Minibinder design against carbamoyl-phosphate synthase

The target was carbamoyl-phosphate synthase (glutamine-hydrolyzing) from Bacillota.

Target sequence: MKRYLILEDGSIYEGEGFGADCESSGEVVFTTGMTGYQEAITDQSYADQILVFTNPLIGNYGITLADYESLEPQIKGVVCHQVARHPDNWRMQTTLPKFLERLNIPGLQGIDTRELVKKLRIHGTLKGKITDSKENAVKIAQELKEKILLKV

Starting binder sequence: SEEEKKREVVLYNLKEIYDFLKNLPEYANTKFEDLLQYENYLEGLEKVEELLEFVKQMFLSYADDEEEEKIEEYMEGLKQSTTFEELYNYVN

Backbone model:
Amino acid sequence: MKRYLILEDGSIYEGEGFGADCESSGEVVFTTGMTGYQEAITDQSYADQILVFTNPLIGNYGITLADYESLEPQIKGVVCHQVARHPDNWRMQTTLPKFLERLNIPGLQGIDTRELVKKLRIHGTLKGKITDSKENAVKIAQELKEKILLKV
Amino acid sequence: SEEEKKREVVLYNLKEIYDFLKNLPEYANTKFEDLLQYENYLEGLEKVEELLEFVKQMFLSYADDEEEEKIEEYMEGLKQSTTFEELYNYVN
Repeated sequence: MKRYLILEDGSIYEGEGFGADCESSGEVVFTTGMTGYQEAITDQSYADQILVFTNPLIGNYGITLADYESLEPQIKGVVCHQVARHPDNWRMQTTLPKFLERLNIPGLQGIDTRELVKKLRIHGTLKGKITDSKENAVKIAQELKEKILLKV
Repeated sequence: SEEEKKREVVLYNLKEIYDFLKNLPEYANTKFEDLLQYENYLEGLEKVEELLEFVKQMFLSYADDEEEEKIEEYMEGLKQSTTFEELYNYVN
């Protein structure tokens, strides 16, 4: 399924959806950790943010946290180049896509994350929306510019 | 065997990525085991082009903009190989 990340500056990034089938918005930030995607996703310091992973493949260990069913990640979305659908870890509890789906957190893969991160480094952060349609991209970008990330 | 040659090419490229990361201050504590998470994924790829695209993206994920051209040139050398056996012979 095609999915988009629309930024407040009007940029549009097209990819493939994973995780929950919903829309979400928040400040778009990035993380550079190679192996720490589980920790990043559950880190409360990323609350209300859309998290971009610079590593080209995340989720390859699945979700291995012993108490993962009781966790309530507060991130608004995950953006990456590629997510593992068939992780190579017999100790995993679930996959990253299934974990996010249960938590109503949308994911977006197939993104040129190098270009996106370069933009984020220049601006610090940008507000963004994960959505299934780019047809309203100009309106969405304008609404993001005018928001101070109100709770809607 | 052809499977062994493919595995050796995969490990060769993971080692090159590892050596690259070890020279970066932020990643100097990287362990080779961290790269081995990709081994089975890469061995499952059908085309050498898919392997080399992953390798390129790994380098580019951690490289600054000034290294991008050097990475592209390095990858072009590898991309002359169109099969895993050819790439195995090239790097050995």

All structures and binding effects described here were computed, and none was measured.

Round 1 introduced E26I and Y38L into the binder. E26, in a loop, had no stable contact with the target, while Y38 on helix 2 hydrogen-bonded to target N55 and rested against target L57. Predicted binding was much weaker, and the variant could not be placed reliably on the target. Leucine lacks tyrosine's ring and hydroxyl, a plausible cost, although E26I may also have contributed.

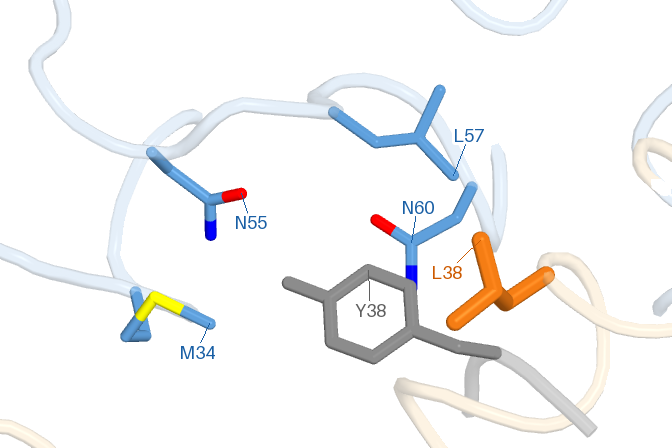
Y38L near target N55 and L57, with the old side chain in gray, the new one in orange and target residues in blue. Here and below, any dashes link polar atoms that lie close in one sampled model; the text follows the consensus of the predictions, so the two can differ.

Round 2 made the single mutation M58A in the starting design, shortening a helix 3 side chain that lay against target P56. The modelled interface deteriorated sharply, leaving no well-defined binding mode. In this particular sequence, the methionine apparently helped to hold the binder in place.

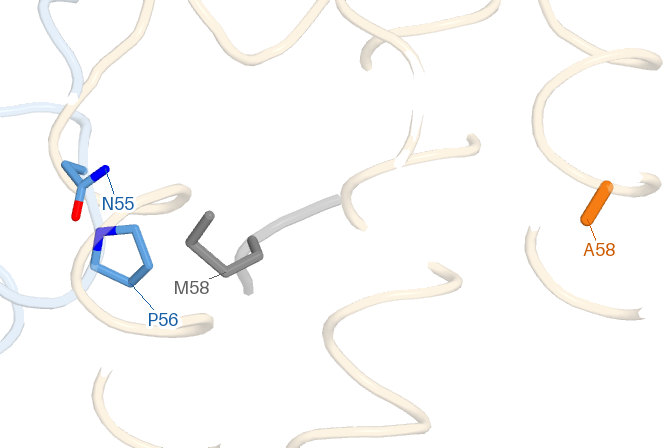
M58A, overlaid on the earlier pose, beside target N55 and P56.

Round 3 combined F54Y, M58F, S61N and Y62H on helix 3. F54 grazed target P56 and L57, M58 contacted target P56, and S61 hydrogen-bonded to the backbone of target T54. Y62 touched target M34 and hydrogen-bonded to target N55. Computed binding went down steeply, with no dependable arrangement of the complex. Three of these side chains grew, which may have crowded the helix against the target loop.

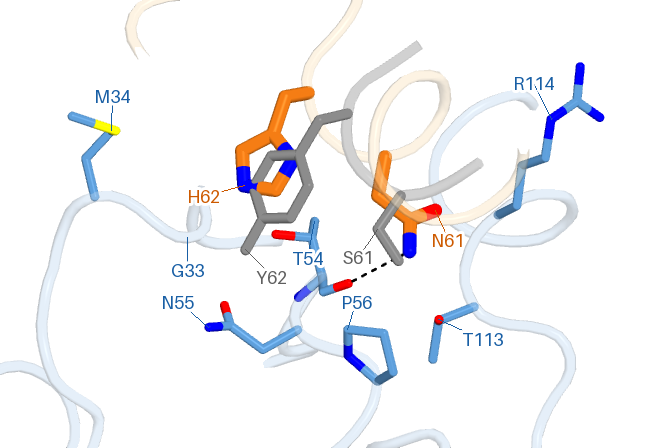
S61N and Y62H with target M34, T54, N55 and P56.

Round 4 tested Y27D, Y38F, L60M and E68Y. Y27 brushed target T32, and Y38 engaged target N55 and L57. L60 leaned on target R114 and hydrogen-bonded to it through the binder backbone, while E68 formed a salt bridge with the same arginine. The set was predicted to be strongly deleterious. Its contacts were unresolved, but removal of the Y38 hydroxyl or the E68 charge could have been responsible.

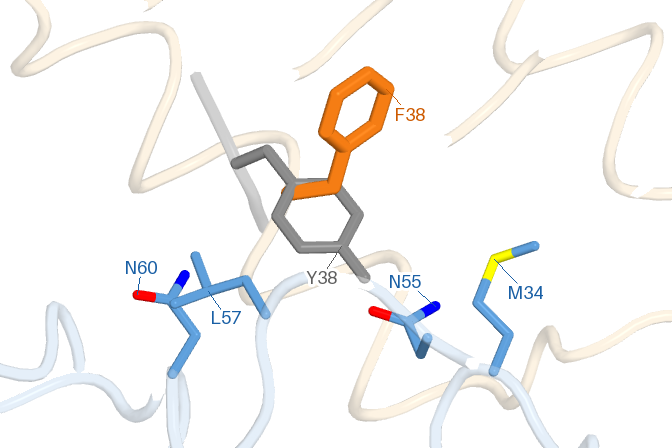
Y38F, superimposed on the earlier pose, near target N55, L57 and N60.

Round 5 brought in L21P, E33N, Q37W and Q57N. L21 touched target M34, E33 had no regular partner, and Q57 met target P56. Q37 lay against target Y61, its backbone hydrogen-bonded to target N60. By the score, the variant was far inferior to the start, and its placement was uncertain. Proline may have disrupted helix 1, or tryptophan may have fitted poorly at position 37.

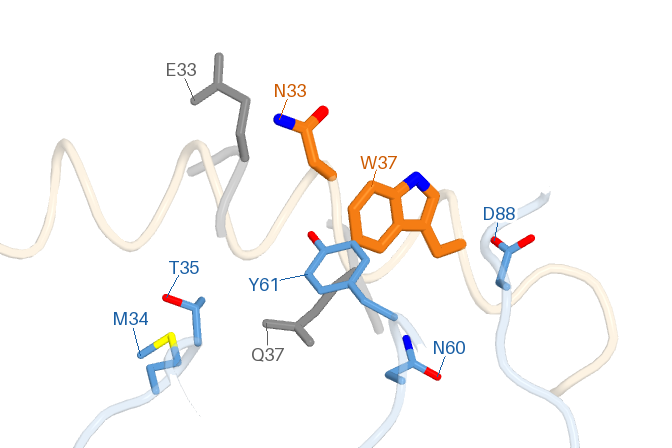
Q37W and E33N, set on the earlier pose, with target T35, N60 and Y61.

Round 6 comprised E33R, Y41F, Q57N and L60W. E33 made no lasting contact, whereas Y41 touched target L57 and hydrogen-bonded to target Q82. Q57 and L60 sat against target P56 and R114, respectively. Predicted binding was far weaker, and no reliable complex emerged. The lost hydroxyl, the shortened amide and the bulky tryptophan were all possible causes.

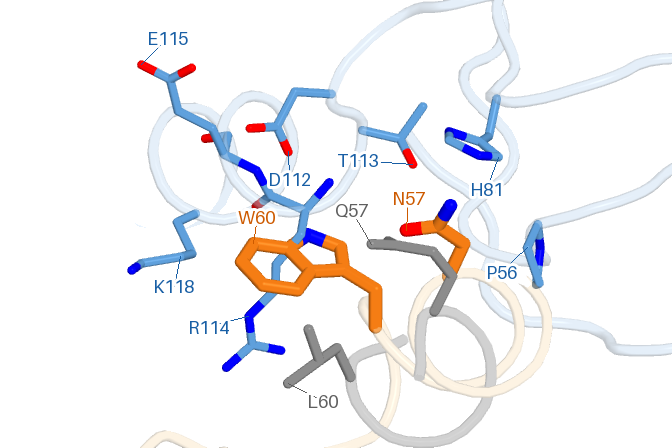
L60W and Q57N, overlaid on the earlier pose, near target P56, H81 and R114.

Round 7 paired Q37N with M58R. Q37 had contacted target N60 and Y61, and M58 had contacted target P56. The modelled interface deteriorated greatly, and the binder had no clear position. A charged arginine probably suited the nonpolar proline ring poorly, though its effect was not separated from that of Q37N.

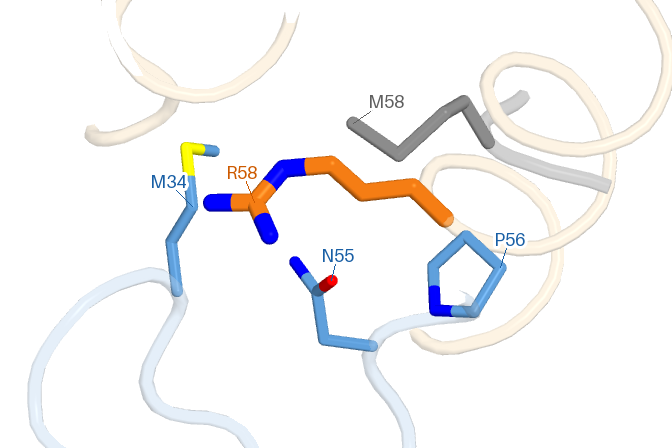
M58R, placed on the earlier pose, beside target M34, N55 and P56.

Round 8 made T30S, Q57M, L60D and Y74K. T30 skimmed target M34, Q57 and L60 rested on target P56 and R114, and Y74 had no persistent contact. Computed binding went down, though less steeply than in the preceding rounds. The new contacts could not be assigned. Aspartate might seem a natural partner for target R114, but it offers little surface to lie along the arginine side chain.

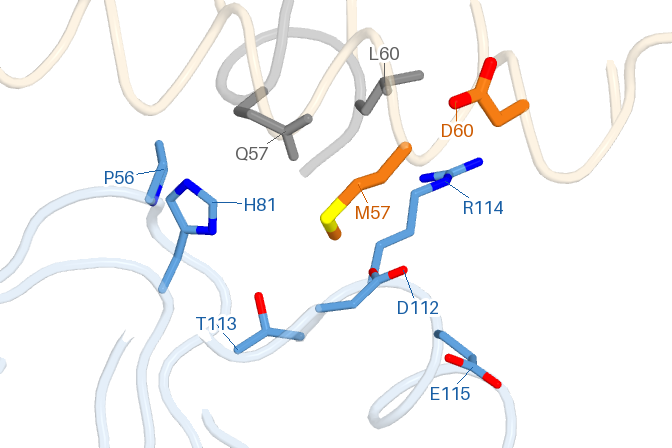
Q57M and L60D, superimposed on the earlier pose, with target P56, D112 and R114.

Round 9 combined L60D with S61L, at the positions that contacted target R114 and the backbone of target T54. The pair was predicted to be highly deleterious and gave no trustworthy binding geometry. Leucine cannot supply serine's side-chain hydrogen bond, and the aspartate may have been repelled by nearby target D112.

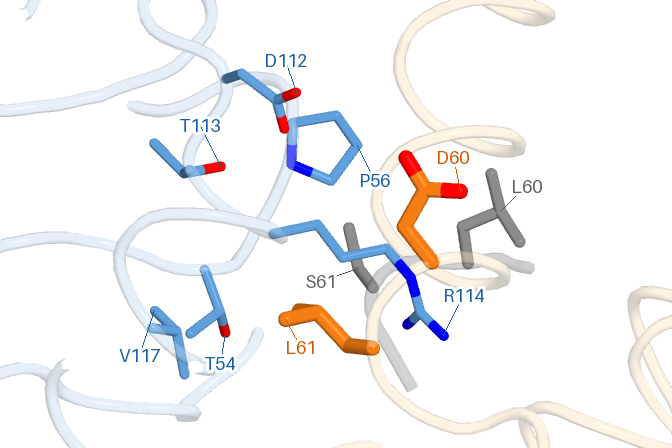
S61L and L60D, set on the earlier pose, near target T54, D112 and R114.

Round 10 joined S61L to D65T. S61 hydrogen-bonded to the backbone of target T54, and D65 on helix 4 formed salt bridges with target R114 and K118. Predicted binding was much weaker, again without a settled placement. Both mutations removed polar interactions, and either loss could have mattered. The starting sequence remained the best design so far.

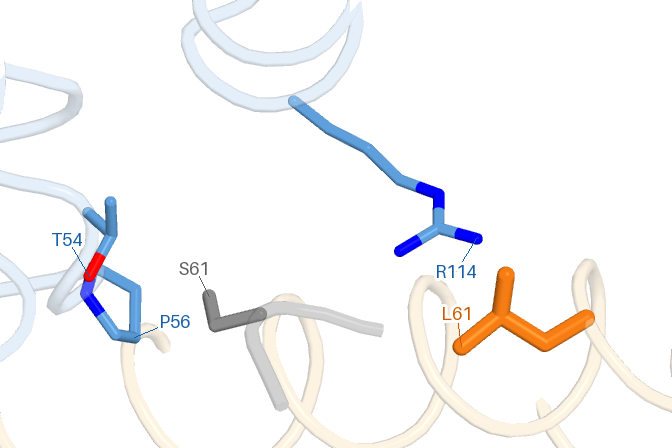
S61L, overlaid on the earlier pose, beside target T54, P56 and R114.

Round 11 introduced N13L, L60H, D65E and E68D. N13 on helix 1 had no stable target contact, L60 and E68 engaged target R114, and D65 paired with target R114 and K118. The modelled interface improved greatly, and all four mutations were carried forward.

H60 still lay against target R114 and hydrogen-bonded to both it and target D112. E65 kept only the salt bridge to target K118, D68 kept the one to target R114, and L13 remained without a partner. Elsewhere, binder E26 gained a salt bridge to target R121, and binder D34 and Y38 gained contacts with target M34 and P56. Binder L21 left target M34, while binder Y38 and N40 lost their hydrogen bonds to target N55 and D88. Adding polar contacts around target R114 while preserving both acidic charges may have helped, but no single mutation could be credited.

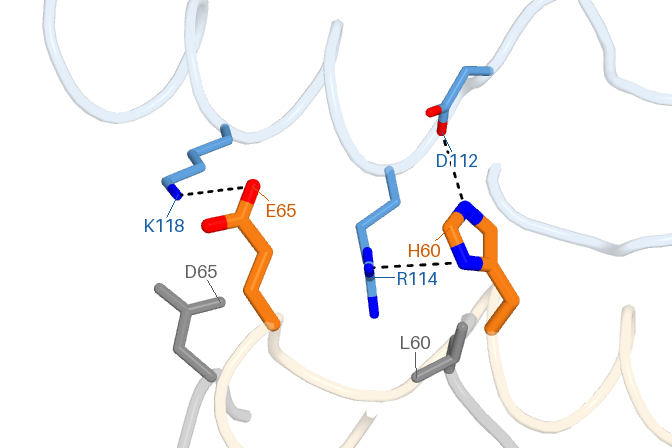
L60H and D65E with target D112, R114 and K118.

Round 12 applied H60F to this new design, replacing the histidine that bonded to target D112 and R114. The mutation was predicted to be roughly neutral, and H60 was retained. F60 lay against target R114 and made a backbone hydrogen bond to it, but had no bond to target D112. Binder Y38, F54 and Y62 lost packing with target P56, while helix 2 gained some with target N60 and A84. The histidine's side-chain hydrogen bonds thus seemed dispensable when another flat ring took its place.

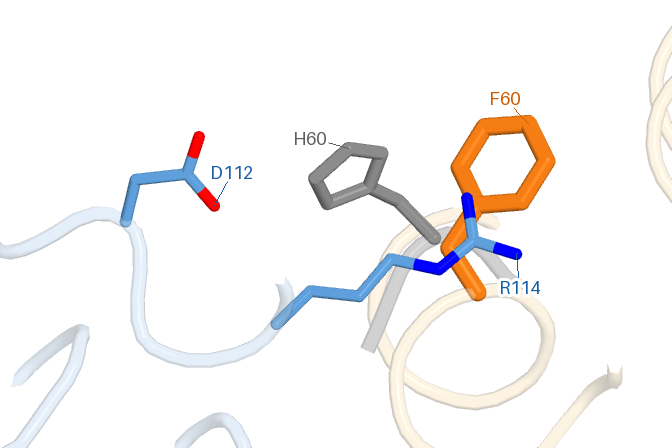
H60F beside target D112 and R114.

Round 13 tested Y27L alone, at a loop position that by then rested against target M34. Computed binding went up, making this the best design so far. L27 only brushed target T32, G33 and M34. Binder Y38 and Y41 gained contact with target N60, and Y41 also with target A84. Binder Y38 and F54 lost packing with target P56, as did Y62 with target M34. The smaller residue may have let the binder settle differently, but similar shifts brought no gain in round 12, so the contacts did not fully explain the result.

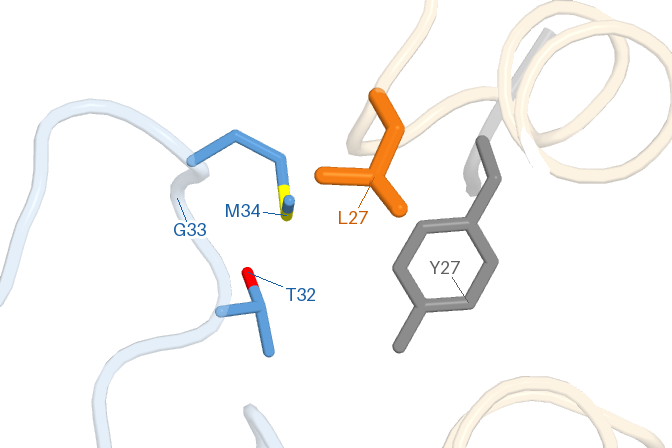
Y27L near target T32, G33 and M34.

Round 14 combined M58A with D64E. M58 lay against target P56, and the loop residue D64 grazed target R114. Predicted binding was stronger, and both mutations were kept. A58 still touched target P56, and E64 remained at the margin of target R114. Binder F54 regained target P56, L21 returned to target M34, and Y38 gained a hydrogen bond to the backbone of target L57. In exchange, binder D34 lost contact with target M34, and H60 and Y62 gave up hydrogen bonds to target R114 and the backbone of target N55, respectively.

Alanine may have allowed neighboring side chains to approach the target loop more closely. Because M58A alone had been strongly deleterious in round 2, its effect apparently depended on the intervening mutations or on D64E.

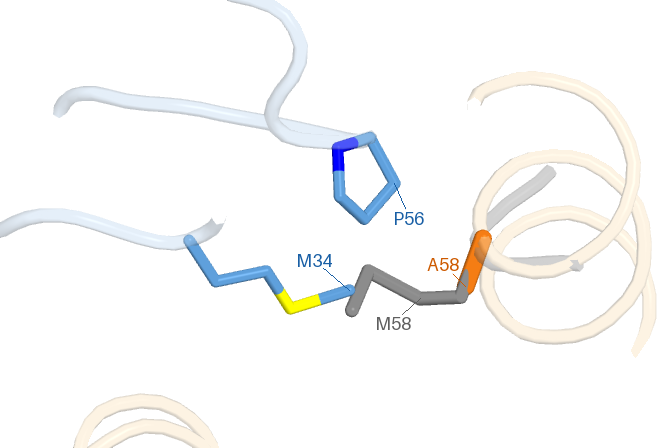
M58A with target M34 and P56.

Round 15 made Y62F. The tyrosine sat against target G33, M34 and T54, hydrogen-bonding to the backbones of target G33 and T54 and to the threonine's side chain. Computed binding was essentially unchanged, and Y62 stayed. F62 kept its packing with target G33 and T54, suggesting that the ring mattered more than the hydroxyl. Interface hydrogen bonds often do little more than repay the cost of removing polar groups from water.

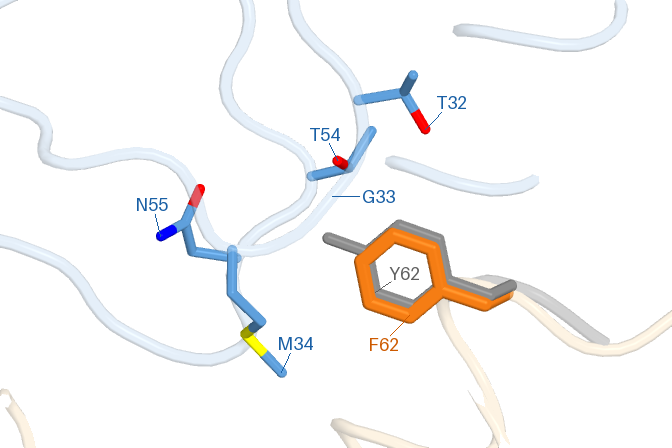
Y62F among target G33, M34, T54 and N55.

Round 16 paired E26R with A58N. E26 formed a salt bridge with target R121, and A58 touched target P56. The variant was far inferior by the score and had no reliable bound position. Reversing the charge probably set two arginines against each other, while asparagine brought a polar amide to the proline ring. Either could account for the loss.

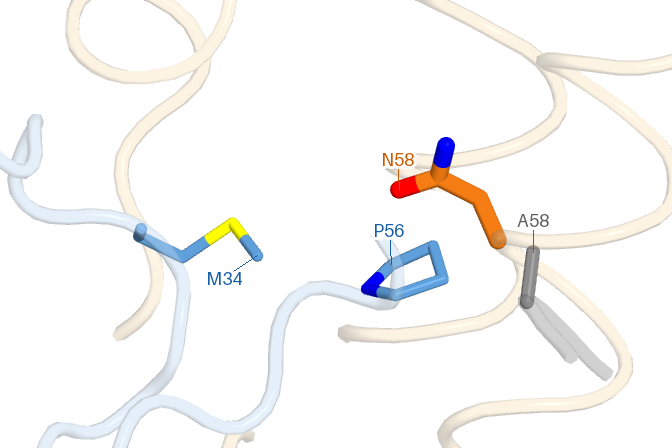
A58N beside target M34 and P56.

Round 17 tested L27I, Q37N, N40D and F54L. L27 skimmed target T32 and G33, and Q37 hydrogen-bonded to target N60 and the backbone of target M34 while touching target Y61. N40 contacted target D88, and F54 covered target P56 and L57. The modelled interface deteriorated severely, leaving the new contacts undetermined. Possible reasons included repulsion between binder D40 and target D88, the shorter reach of N37 and the loss of the ring at position 54.

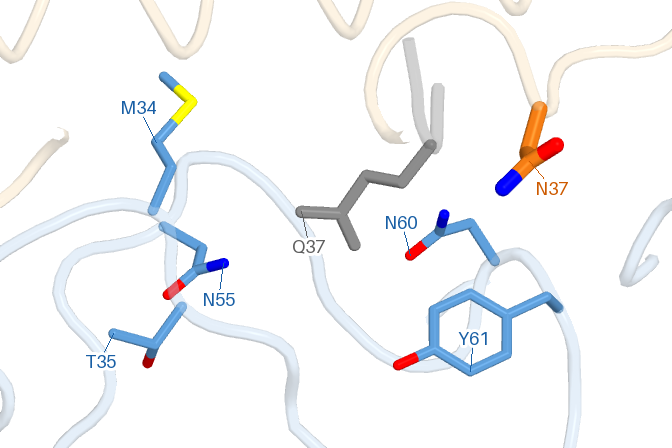
Q37N, superimposed on the earlier pose, near target M34, N60 and Y61.

The best design overall came from round 14 and carried N13L, Y27L, M58A, L60H, D64E, D65E and E68D. Its predicted binding was far stronger than that of the start, and its interface was modelled with confidence.

Final binder sequence: SEEEKKREVVLYLLKEIYDFLKNLPELANTKFEDLLQYENYLEGLEKVEELLEFVKQAFHSYAEEEEDEKIEEYMEGLKQSTTFEELYNYVN

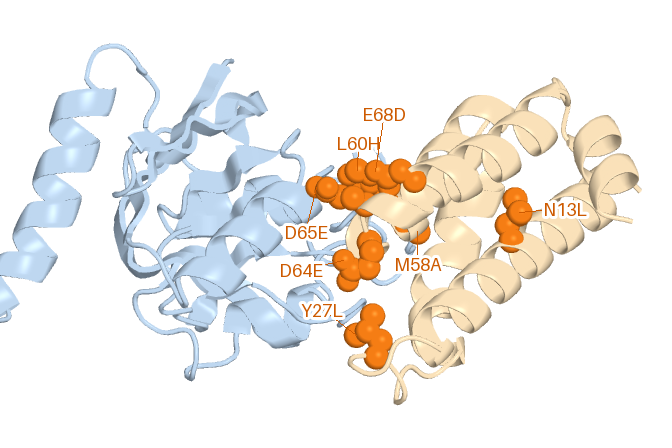
The whole final complex, with the target in pale blue, the binder in pale orange and side chains that differ from the start as orange spheres.

Taken together, the predictions favored a binder that surrounded target P56 and L57 with the aromatic rings of Y38, Y41 and F54, alongside Q57 and a nonpolar residue at position 58. Alanine served there only in the later sequence. Binder L21 and L35 covered target M34, while Q37 and the small S61 hydrogen-bonded to the target backbone. Binder positions 60 and 62 accepted rings with or without polar groups, and leucine was preferred to tyrosine at 27. Acidic residues at binder positions 26, 65 and 68 matched target R121, K118 and R114.

The predictions disfavored variants that removed or reversed those charges, enlarged binder S61, replaced Q37, Y38, F54 or Q57, placed arginine or asparagine at 58 or aspartate at 60, or put proline in helix 1. Each of these changes was tested only alongside others, so its individual cost remained uncertain.